Biochemist: The target is a bulb-type lectin domain-containing protein from Pseudomonadota: MGYDVHITRKENWFDKCGPAIALDEWKALTQSDPHMRLDGYASAVVGDGHVLRIDSAGLAVWTAYTGGGGSDCNAWFDFRQGNVVVKNPDGEILRKMWQLAQLLEAKVQGDECEVYGADGHVIL

The starting antibody Fv, numbered sequentially along each chain, is: VH: QVQLQQSAAELARPGASVKMSCKASGYELTNYRMHWIKQRPGQGLEWIGYIQPNSGYAEYNQKFRDKTTLTADKSSSTAYMQLSSLTSEDSAVYYCAREEKEHLSFDYWGQGTLVTVSA VL: QAVVTQESALTTSPGETVTLTCRSSTGVVGGGHDVNWVQEKPDHLFTGLIGGTSNRAPGVPARFSGSLIGDKAALTITGAQTEDEAIYFCALSMIRVPVFGGGTKLTVL

Predicted complex (target, then binder):
């Protein structure tokens, strides 16, 4: 649930055919970026001390995310089916997505196929 | 008026497959994601996945990825879920539910399809 | 489910305010939470009440409200009515997967 935005090489992010970002490509990019941490999972402590964990091979955190001035939020970048996906990104995250997309020769496309530019605003 | 009408109950043997339907009326199927949810007797709800009917794109809960296939037929305004390699753990009621875009809610649900798997 | 916890049962009376909770953790996976609340009435009659944590679905009575209280999501029924007797599920959306709680049976006496 929520609104997803995709770093994709495909004409539309949901296309079954078209150029995909390889998982190893994404991993290499995250490891070369000093502000990305490649965890391969996400975890949180939930009520009564239990730990929730979700495994995803390409799941990374943007560690320089400021969270709009004090939100306790994570900037999770999840690898899915040849794309890199962020749920409900704000403008700060959208600008980071665009920077990563340039390095991947890709674009930033929302769920409804709008395309985001360098400033984090829709250009199509 | 929005309505989701699901297919009739299924009785199946272990190892078989079943395919159930969810027919949408009162809105354009292609404009909304369709989710599928499992409810075992006396237990809570478990999210299976969704399909985007306009593109055929589907996302699955990892637990159900090898069990489940989600499809949609735009011309009949119907979404489908196929369960394969049935076991007793698959005995449940299965619901379709529409994701409403502006409020991000599961606003309309089908009446459920009961699947019973017995030897 | 072990990871999303709701009260198993609550009892209220007509006209009273009751709050149902859904435990979430601080530092949640996937940025901001989206919380859904769903009502189940007898014979598997499911209706969506709340999406996006606090947004009432169209046609849902104003007595239903969603919020975050501390480390929990909350559904508050202000002025409960006898027809509100039902089972209430929350779903917490993490990175991409909604996870349902076990449901709270609300009795209105």
């Amino acid at each position: 649930m929520g609104y997803d935005v995709h770093i994709t090489r495909k004409e539309n992010w949901f296309d079954k055919c078209g150029p995909a970002i390889a998982l190893d490509e994404w991993k290499a990019l995250t490891q070369s970026d000093p502000h990305m941490r490649l965890d391969g999972y996400a975890s949180a402590v939930v009520g009564d001390g239990h730990v929730l964990r979700i495994d995803s091979a390409g799941l990374a955190v943007w560690t320089a995310y400021t969270g709009g001035g004090g939100s306790d939020c994570n900037a999770w970048f999840d690898f899915r089916q040849g794309n890199v996906v962020v749920k409900n990104p704000d403008g700060e995250i959208l600008r980071k997505m665009w920077q990563l997309a340039q390095l991947l020769e890709a674009k930033v496309q929302g769920d409804e196929c709008e395309v985001y530019g360098a400033d984090g605003h829709v250009i199509l | 008026q929005v309505q989701l009408q699901q297919s009739a109950a299924e009785l199946a043997r272990p190892g078989a497959s079943v395919k159930m339907s969810c027919k949408a009326s009162g809105y354009e199927l292609t404009n909304y994601r369709m989710h599928w949810i499992k409810q075992r007797p006396g237990q809570g709800l478990e999210w299976i996945g969704y399909i985007q009917p306009n593109s055929g794109y589907a996302e699955y809960n990892q637990k159900f990825r090898d069990k489940t296939t989600l499809t949609a037929d735009k011309s009949s305004s119907t979404a489908y879920m196929q369960l394969s390699s049935l076991t007793s753990e698959d005995s449940a009621v299965y619901y379709c539910a529409r994701e409403e875009k502006e409020h991000l809610s599961f606003d309309y649900w089908g009446q459920g399809t009961l699947v019973t798997v017995s030897a | 489910q072990a990871v999303v916890t709701q009260e198993s049962a609550l009892t209220t009376s007509p006209g009273e305010t009751v709050t149902l909770t859904c435990r979430s953790s601080t530092g949640v996976v996937g940025g901001g939470h989206d919380v859904n609340w769903v009502q189940e009435k007898p014979d598997h009659l499911f209706t969506g009440l709340i999406g996006g944590t606090s947004n009432r679905a169209p046609g849902v009575p104003a007595r239903f409200s969603g919020s975050l209280i501390g480390d929990k999501a909350a559904l508050t029924i202000t002025g409960a009515q006898t027809e509100d007797e039902a089972i209430y599920f929350c779903a917490l959306s993490m990175i991409r997967v909604p996870v349902f709680g076990g449901g709270t049976k609300l009795t209105v006496l």

Structural biologist: Every structure and effect on binding here is predicted by computation, not measured.

Biochemist: What do heavy-chain Q52M and light-chain G31I do?

Structural biologist: The starting design has no reliable pose, so the old contacts are unknown. The variant is predicted to bind far better and becomes the template. Heavy-chain M52, in CDR-H2, lies against target W13 and F14, while light-chain I31, in CDR-L1, grazes target C73 and N88. Methionine probably suits that aromatic patch better than polar glutamine, though neither mutation is tested alone.

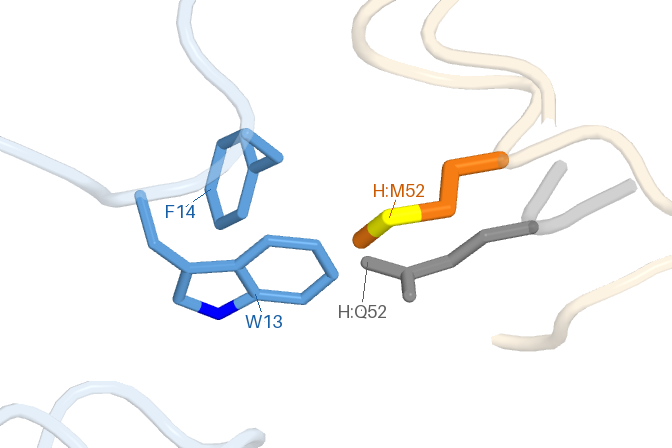
Heavy-chain Q52M beside target W13 and F14, with the old side chain gray, the new one orange and target residues blue. These views use one predicted model apiece and draw its polar contacts as dashes; the discussion ignores those that don't recur across predictions.

Biochemist: What about heavy-chain S55N with light-chain G32P?

Structural biologist: The serine rests on target F14, and the glycine brushes target C73, K87 and N88. Predicted binding is much weaker. The asparagine keeps F14 and the proline meets target W76, but the pose shifts, separating heavy-chain M52 from F14 and heavy-chain Y57 and A58 from target Q81. That loosening of CDR-H2 may explain the loss.

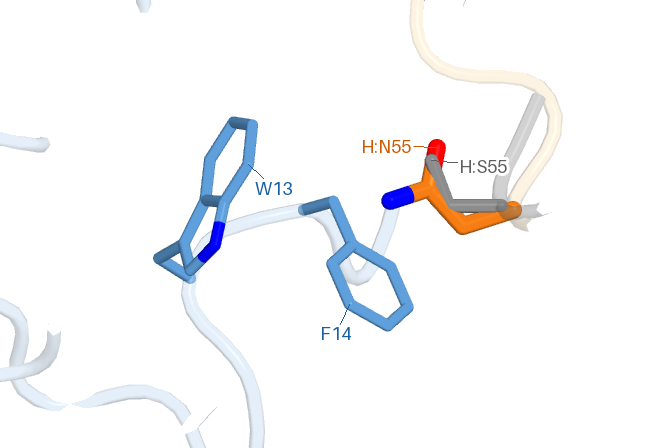
Heavy-chain S55N near target W13 and F14, with the old binder laid onto the new pose.

Biochemist: And heavy-chain S105F alone?

Structural biologist: This CDR-H3 serine just reaches target M1. The mutation is predicted to be strongly deleterious. No dependable pose remains, perhaps because phenylalanine is too bulky here.

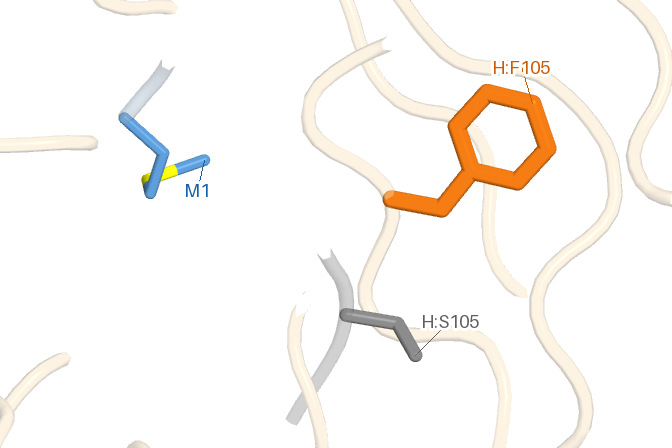
Heavy-chain S105F beside target M1.

Biochemist: How does heavy-chain E99S fare in the same loop?

Structural biologist: The glutamate sits against target M1. Serine is predicted to impair binding severely. The pose becomes uncertain, suggesting that glutamate's length or charge helps seat the target's N-terminus.

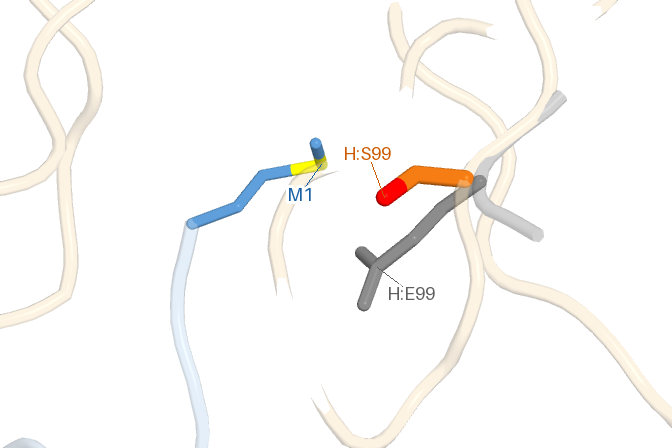
Heavy-chain E99S near target M1, with the variant laid onto the template's pose.

Biochemist: Suppose heavy-chain L104R and F106L come with light-chain V28A?

Structural biologist: The old residues contact target G2, M1 and D72, respectively. Predicted binding is stronger, and all three mutations enter the template. Heavy-chain R104 forms a salt bridge with target E112, as does heavy-chain K101. The new leucine keeps M1, while the alanine only skims D72. Pairing positive charge with an acidic loop is a plausible cause, but the credit cannot be divided.

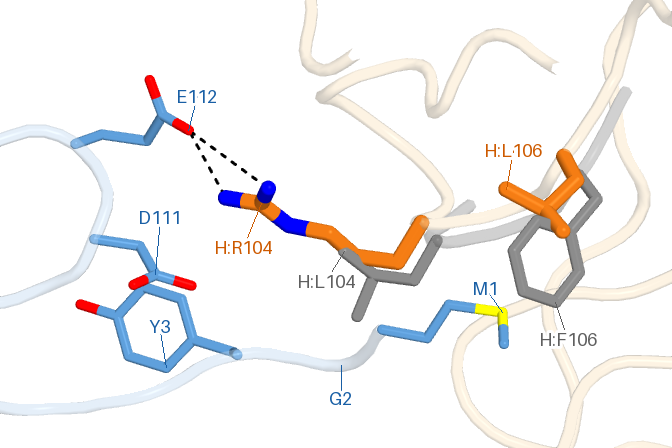
Heavy-chain L104R and F106L with target M1, G2, Y3, D111 and E112.

Biochemist: What happens with heavy-chain Y57G plus light-chain S93T and R96D?

Structural biologist: The tyrosine lies against target W13, F14 and Q81, hydrogen-bonding to Q81. In CDR-L3, the serine contacts target K87, and the arginine pairs with target D78 and hydrogen-bonds to target S56 and the F79 backbone. This variant scores far below the template and cannot be placed reliably. Losing the ring could be responsible, as could facing D78 with another acid.

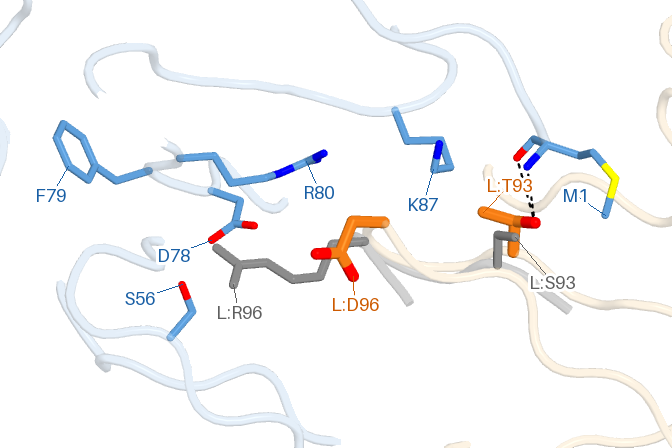
Light-chain R96D and S93T with target M1, S56, D78, F79, R80 and K87.

Biochemist: And heavy-chain E59H with light-chain S93A?

Structural biologist: The CDR-H2 glutamate makes a salt bridge with target R80, and the serine touches target K87. The pair is predicted to bind far worse. Alanine retains K87, but histidine finds no lasting contact. Heavy-chain A58 also loses its hydrogen bond to target Q81, and light-chain R96 its packing against R80, so the damage seems to center on those two target residues.

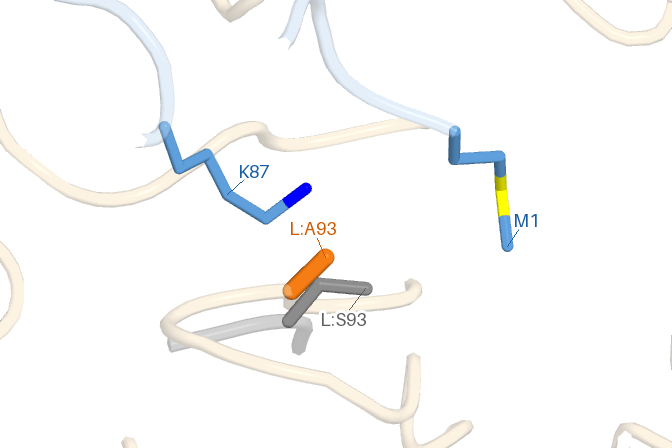
Light-chain S93A beside target M1 and K87.

Biochemist: What of heavy-chain R33L and light-chain D34Y?

Structural biologist: The CDR-H1 arginine forms a salt bridge with target D111, and the CDR-L1 aspartate rests on target M1 and G2. Together the mutations are predicted to impair binding greatly, leaving no trustworthy pose. Leucine cannot replace the charge, and tyrosine may crowd the N-terminus.

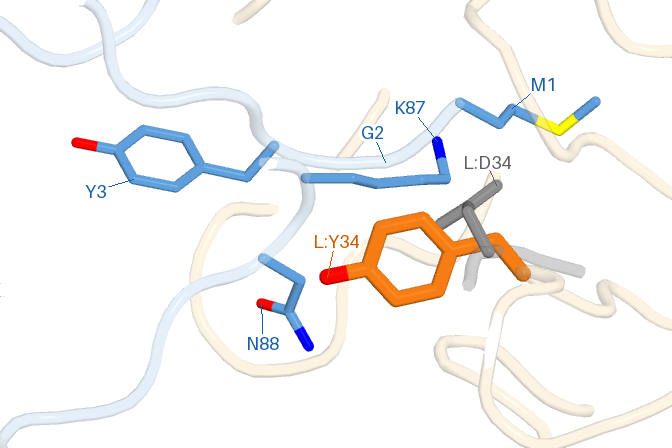
Light-chain D34Y among target M1, G2, Y3, K87 and N88.

Biochemist: How about heavy-chain Y57Q with light-chain T26I and S93W?

Structural biologist: The tyrosine spans target W13, F14 and Q81, the CDR-L1 threonine meets target A44 and L52, and the serine meets target K87. Predicted binding is far weaker, and the pose is unresolved. Glutamine may be a poor substitute for the ring, or tryptophan may not fit. The isoleucine's role is unclear.

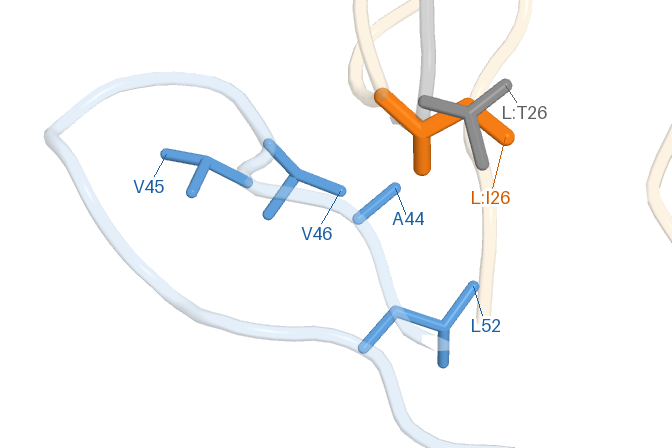
Light-chain T26I near target A44, V45, V46 and L52.

Biochemist: What follows from heavy-chain A58H and L106Y?

Structural biologist: The alanine's backbone hydrogen-bonds to target Q81, and the leucine lies against target M1. The variant scores below the template. Histidine preserves the backbone bond, but tyrosine hardly reaches M1, and light-chain N36 loses that residue. Salt bridges from heavy-chain E59 to target R80 and heavy-chain K101 to target E112 also disappear. Tyrosine may fit poorly around M1, though histidine could contribute.

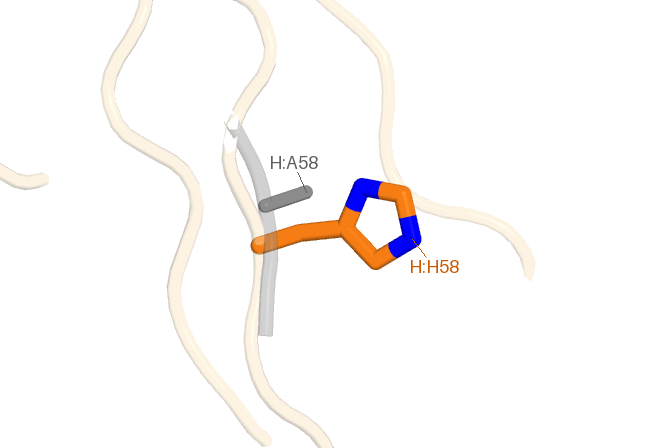
Heavy-chain A58H, with no target residue close enough to be drawn.

Biochemist: And light-chain G32P with D34E?

Structural biologist: The glycine grazes target K87 and N88, while the aspartate contacts target M1 and G2. The combination is predicted to be roughly neutral, so the template stays. Proline has no stable contact, and glutamate keeps only G2. Preserving the acid may be why this is tolerated.

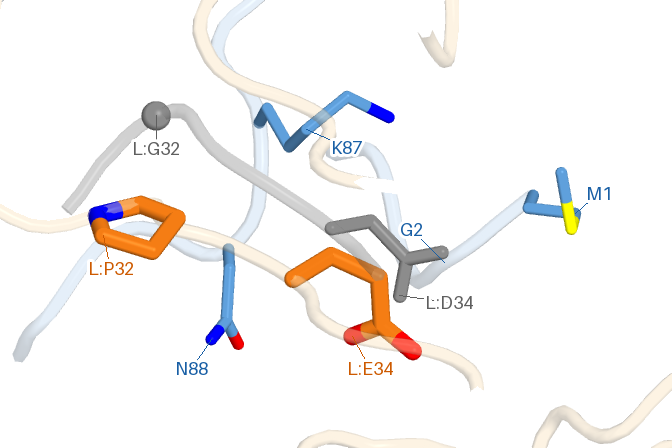
Light-chain D34E and G32P with target M1, G2, K87 and N88.

Biochemist: What do light-chain G32E, N36T and S93P do together?

Structural biologist: The glycine skims target K87 and N88, the asparagine contacts target M1, and the serine contacts K87. This variant is predicted to bind worse. Glutamate's backbone hydrogen-bonds to N88 and threonine keeps M1, but proline only brushes K87 and N88. Light-chain I95 trades target L59 for A42 and S43, so proline may be reshaping CDR-L3.

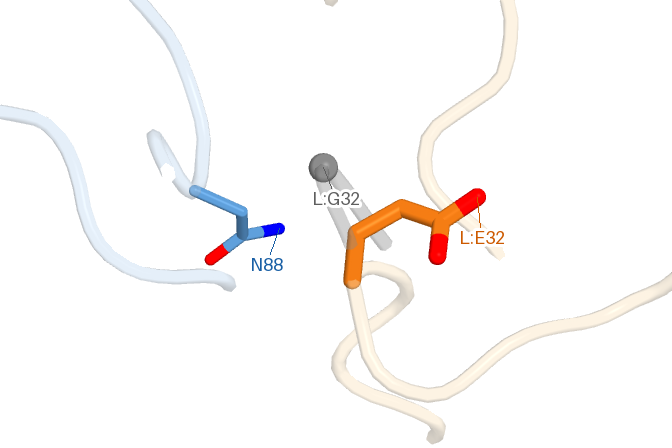
Light-chain G32E near target N88, with the old binder laid onto the new pose.

Biochemist: What about light-chain S93D by itself?

Structural biologist: The serine rests against target K87. Aspartate is predicted to improve binding and joins the template. It keeps that contact and adds a salt bridge to K87 and a hydrogen bond to the backbone of target M1. A short acid apparently suits both partners. The salt bridge from heavy-chain E59 to target R80 is lost, so it seems dispensable here.

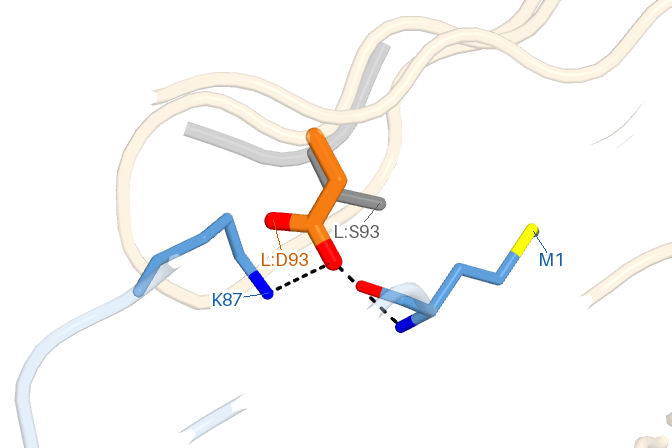
Light-chain S93D beside target M1 and K87.

Biochemist: And heavy-chain S55N with light-chain V29G?

Structural biologist: The serine touches target F14, while the CDR-L1 valine has no consistent target contact. Predicted binding is weaker. Asparagine keeps F14 and glycine finds no steady partner. Despite new light-chain contacts elsewhere, heavy-chain R104 loses a salt bridge to target D111. That may matter, but contacts at the mutated positions do not explain the result.

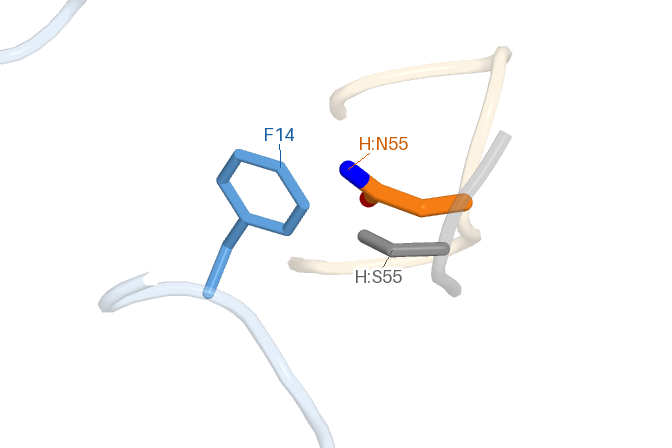
Heavy-chain S55N beside target F14.

Biochemist: How does heavy-chain M52F fare with light-chain G32P and M94L?

Structural biologist: Heavy-chain M52 lies on target W13 and F14. Both light-chain residues graze target K87, and the glycine also N88. Predicted binding is about the same, and the template is kept. Phenylalanine holds only F14, proline brushes target N74, and leucine still skims K87. New contacts from heavy-chain N54 and S55 to F14, and heavy-chain R33 to target D4, may offset losing W13.

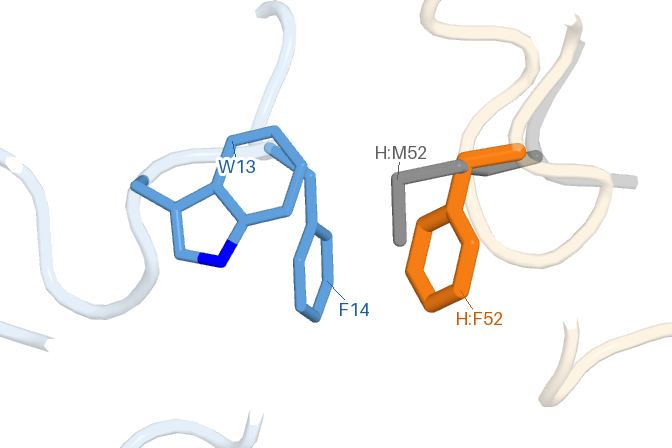
Heavy-chain M52F beside target W13 and F14.

Biochemist: What about heavy-chain Y57S and E59T?

Structural biologist: The tyrosine covers target W13, F14 and Q81, while the glutamate now only brushes target R80 and Q81. The variant scores far below the template, with no credible pose. Losing the ring is the likelier cause, since every variant replacing it loses its pose, although always alongside other mutations.

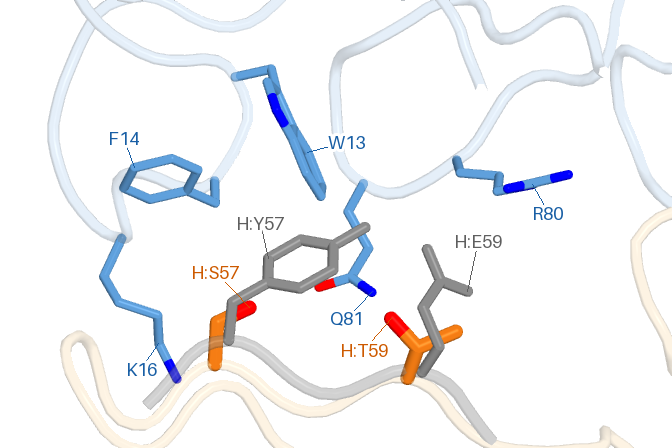
Heavy-chain Y57S and E59T near target W13, F14, K16, R80 and Q81, with the variant laid onto the template's pose.

Biochemist: Which design comes out best overall?

Structural biologist: It carries heavy-chain Q52M, L104R and F106L with light-chain V28A, G31I and S93D, and is predicted to bind far better than the start: VH: QVQLQQSAAELARPGASVKMSCKASGYELTNYRMHWIKQRPGQGLEWIGYIMPNSGYAEYNQKFRDKTTLTADKSSSTAYMQLSSLTSEDSAVYYCAREEKEHRSLDYWGQGTLVTVSA VL: QAVVTQESALTTSPGETVTLTCRSSTGAVGIGHDVNWVQEKPDHLFTGLIGGTSNRAPGVPARFSGSLIGDKAALTITGAQTEDEAIYFCALDMIRVPVFGGGTKLTVL

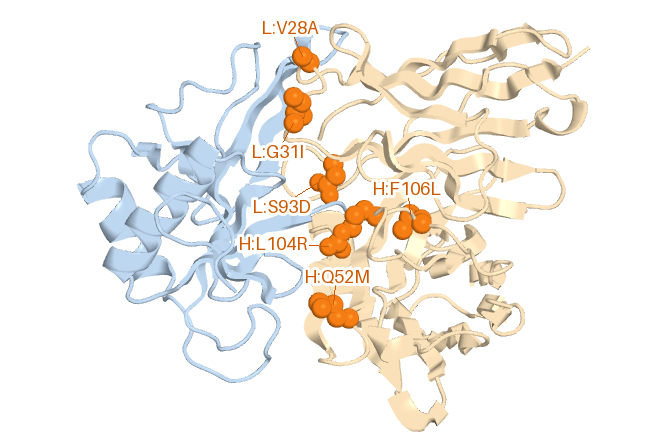
The final complex, with the target pale blue, the binder pale orange and side chains that differ from the start as orange spheres.

Biochemist: So what does this target want from a binder?

Structural biologist: The predictions favor hydrophobic cover for target W13 and F14, from methionine or perhaps phenylalanine at heavy-chain 52 and tyrosine at 57. They also favor complementary charges: heavy-chain R33 and R104 at target D111 and E112, light-chain R96 at target D78, and light-chain D93 at target K87, the only gain traced to a single mutation. Light-chain I95 adds nonpolar packing against target L59 and W76.

Around target M1, they favor leucine at heavy-chain 106, a small residue at heavy-chain 105, and acids at heavy-chain 99 and light-chain 34. They argue against adding bulky aromatics around that N-terminus, removing the ring of heavy-chain Y57, or giving up those arginines, though much of this evidence comes from combined mutations.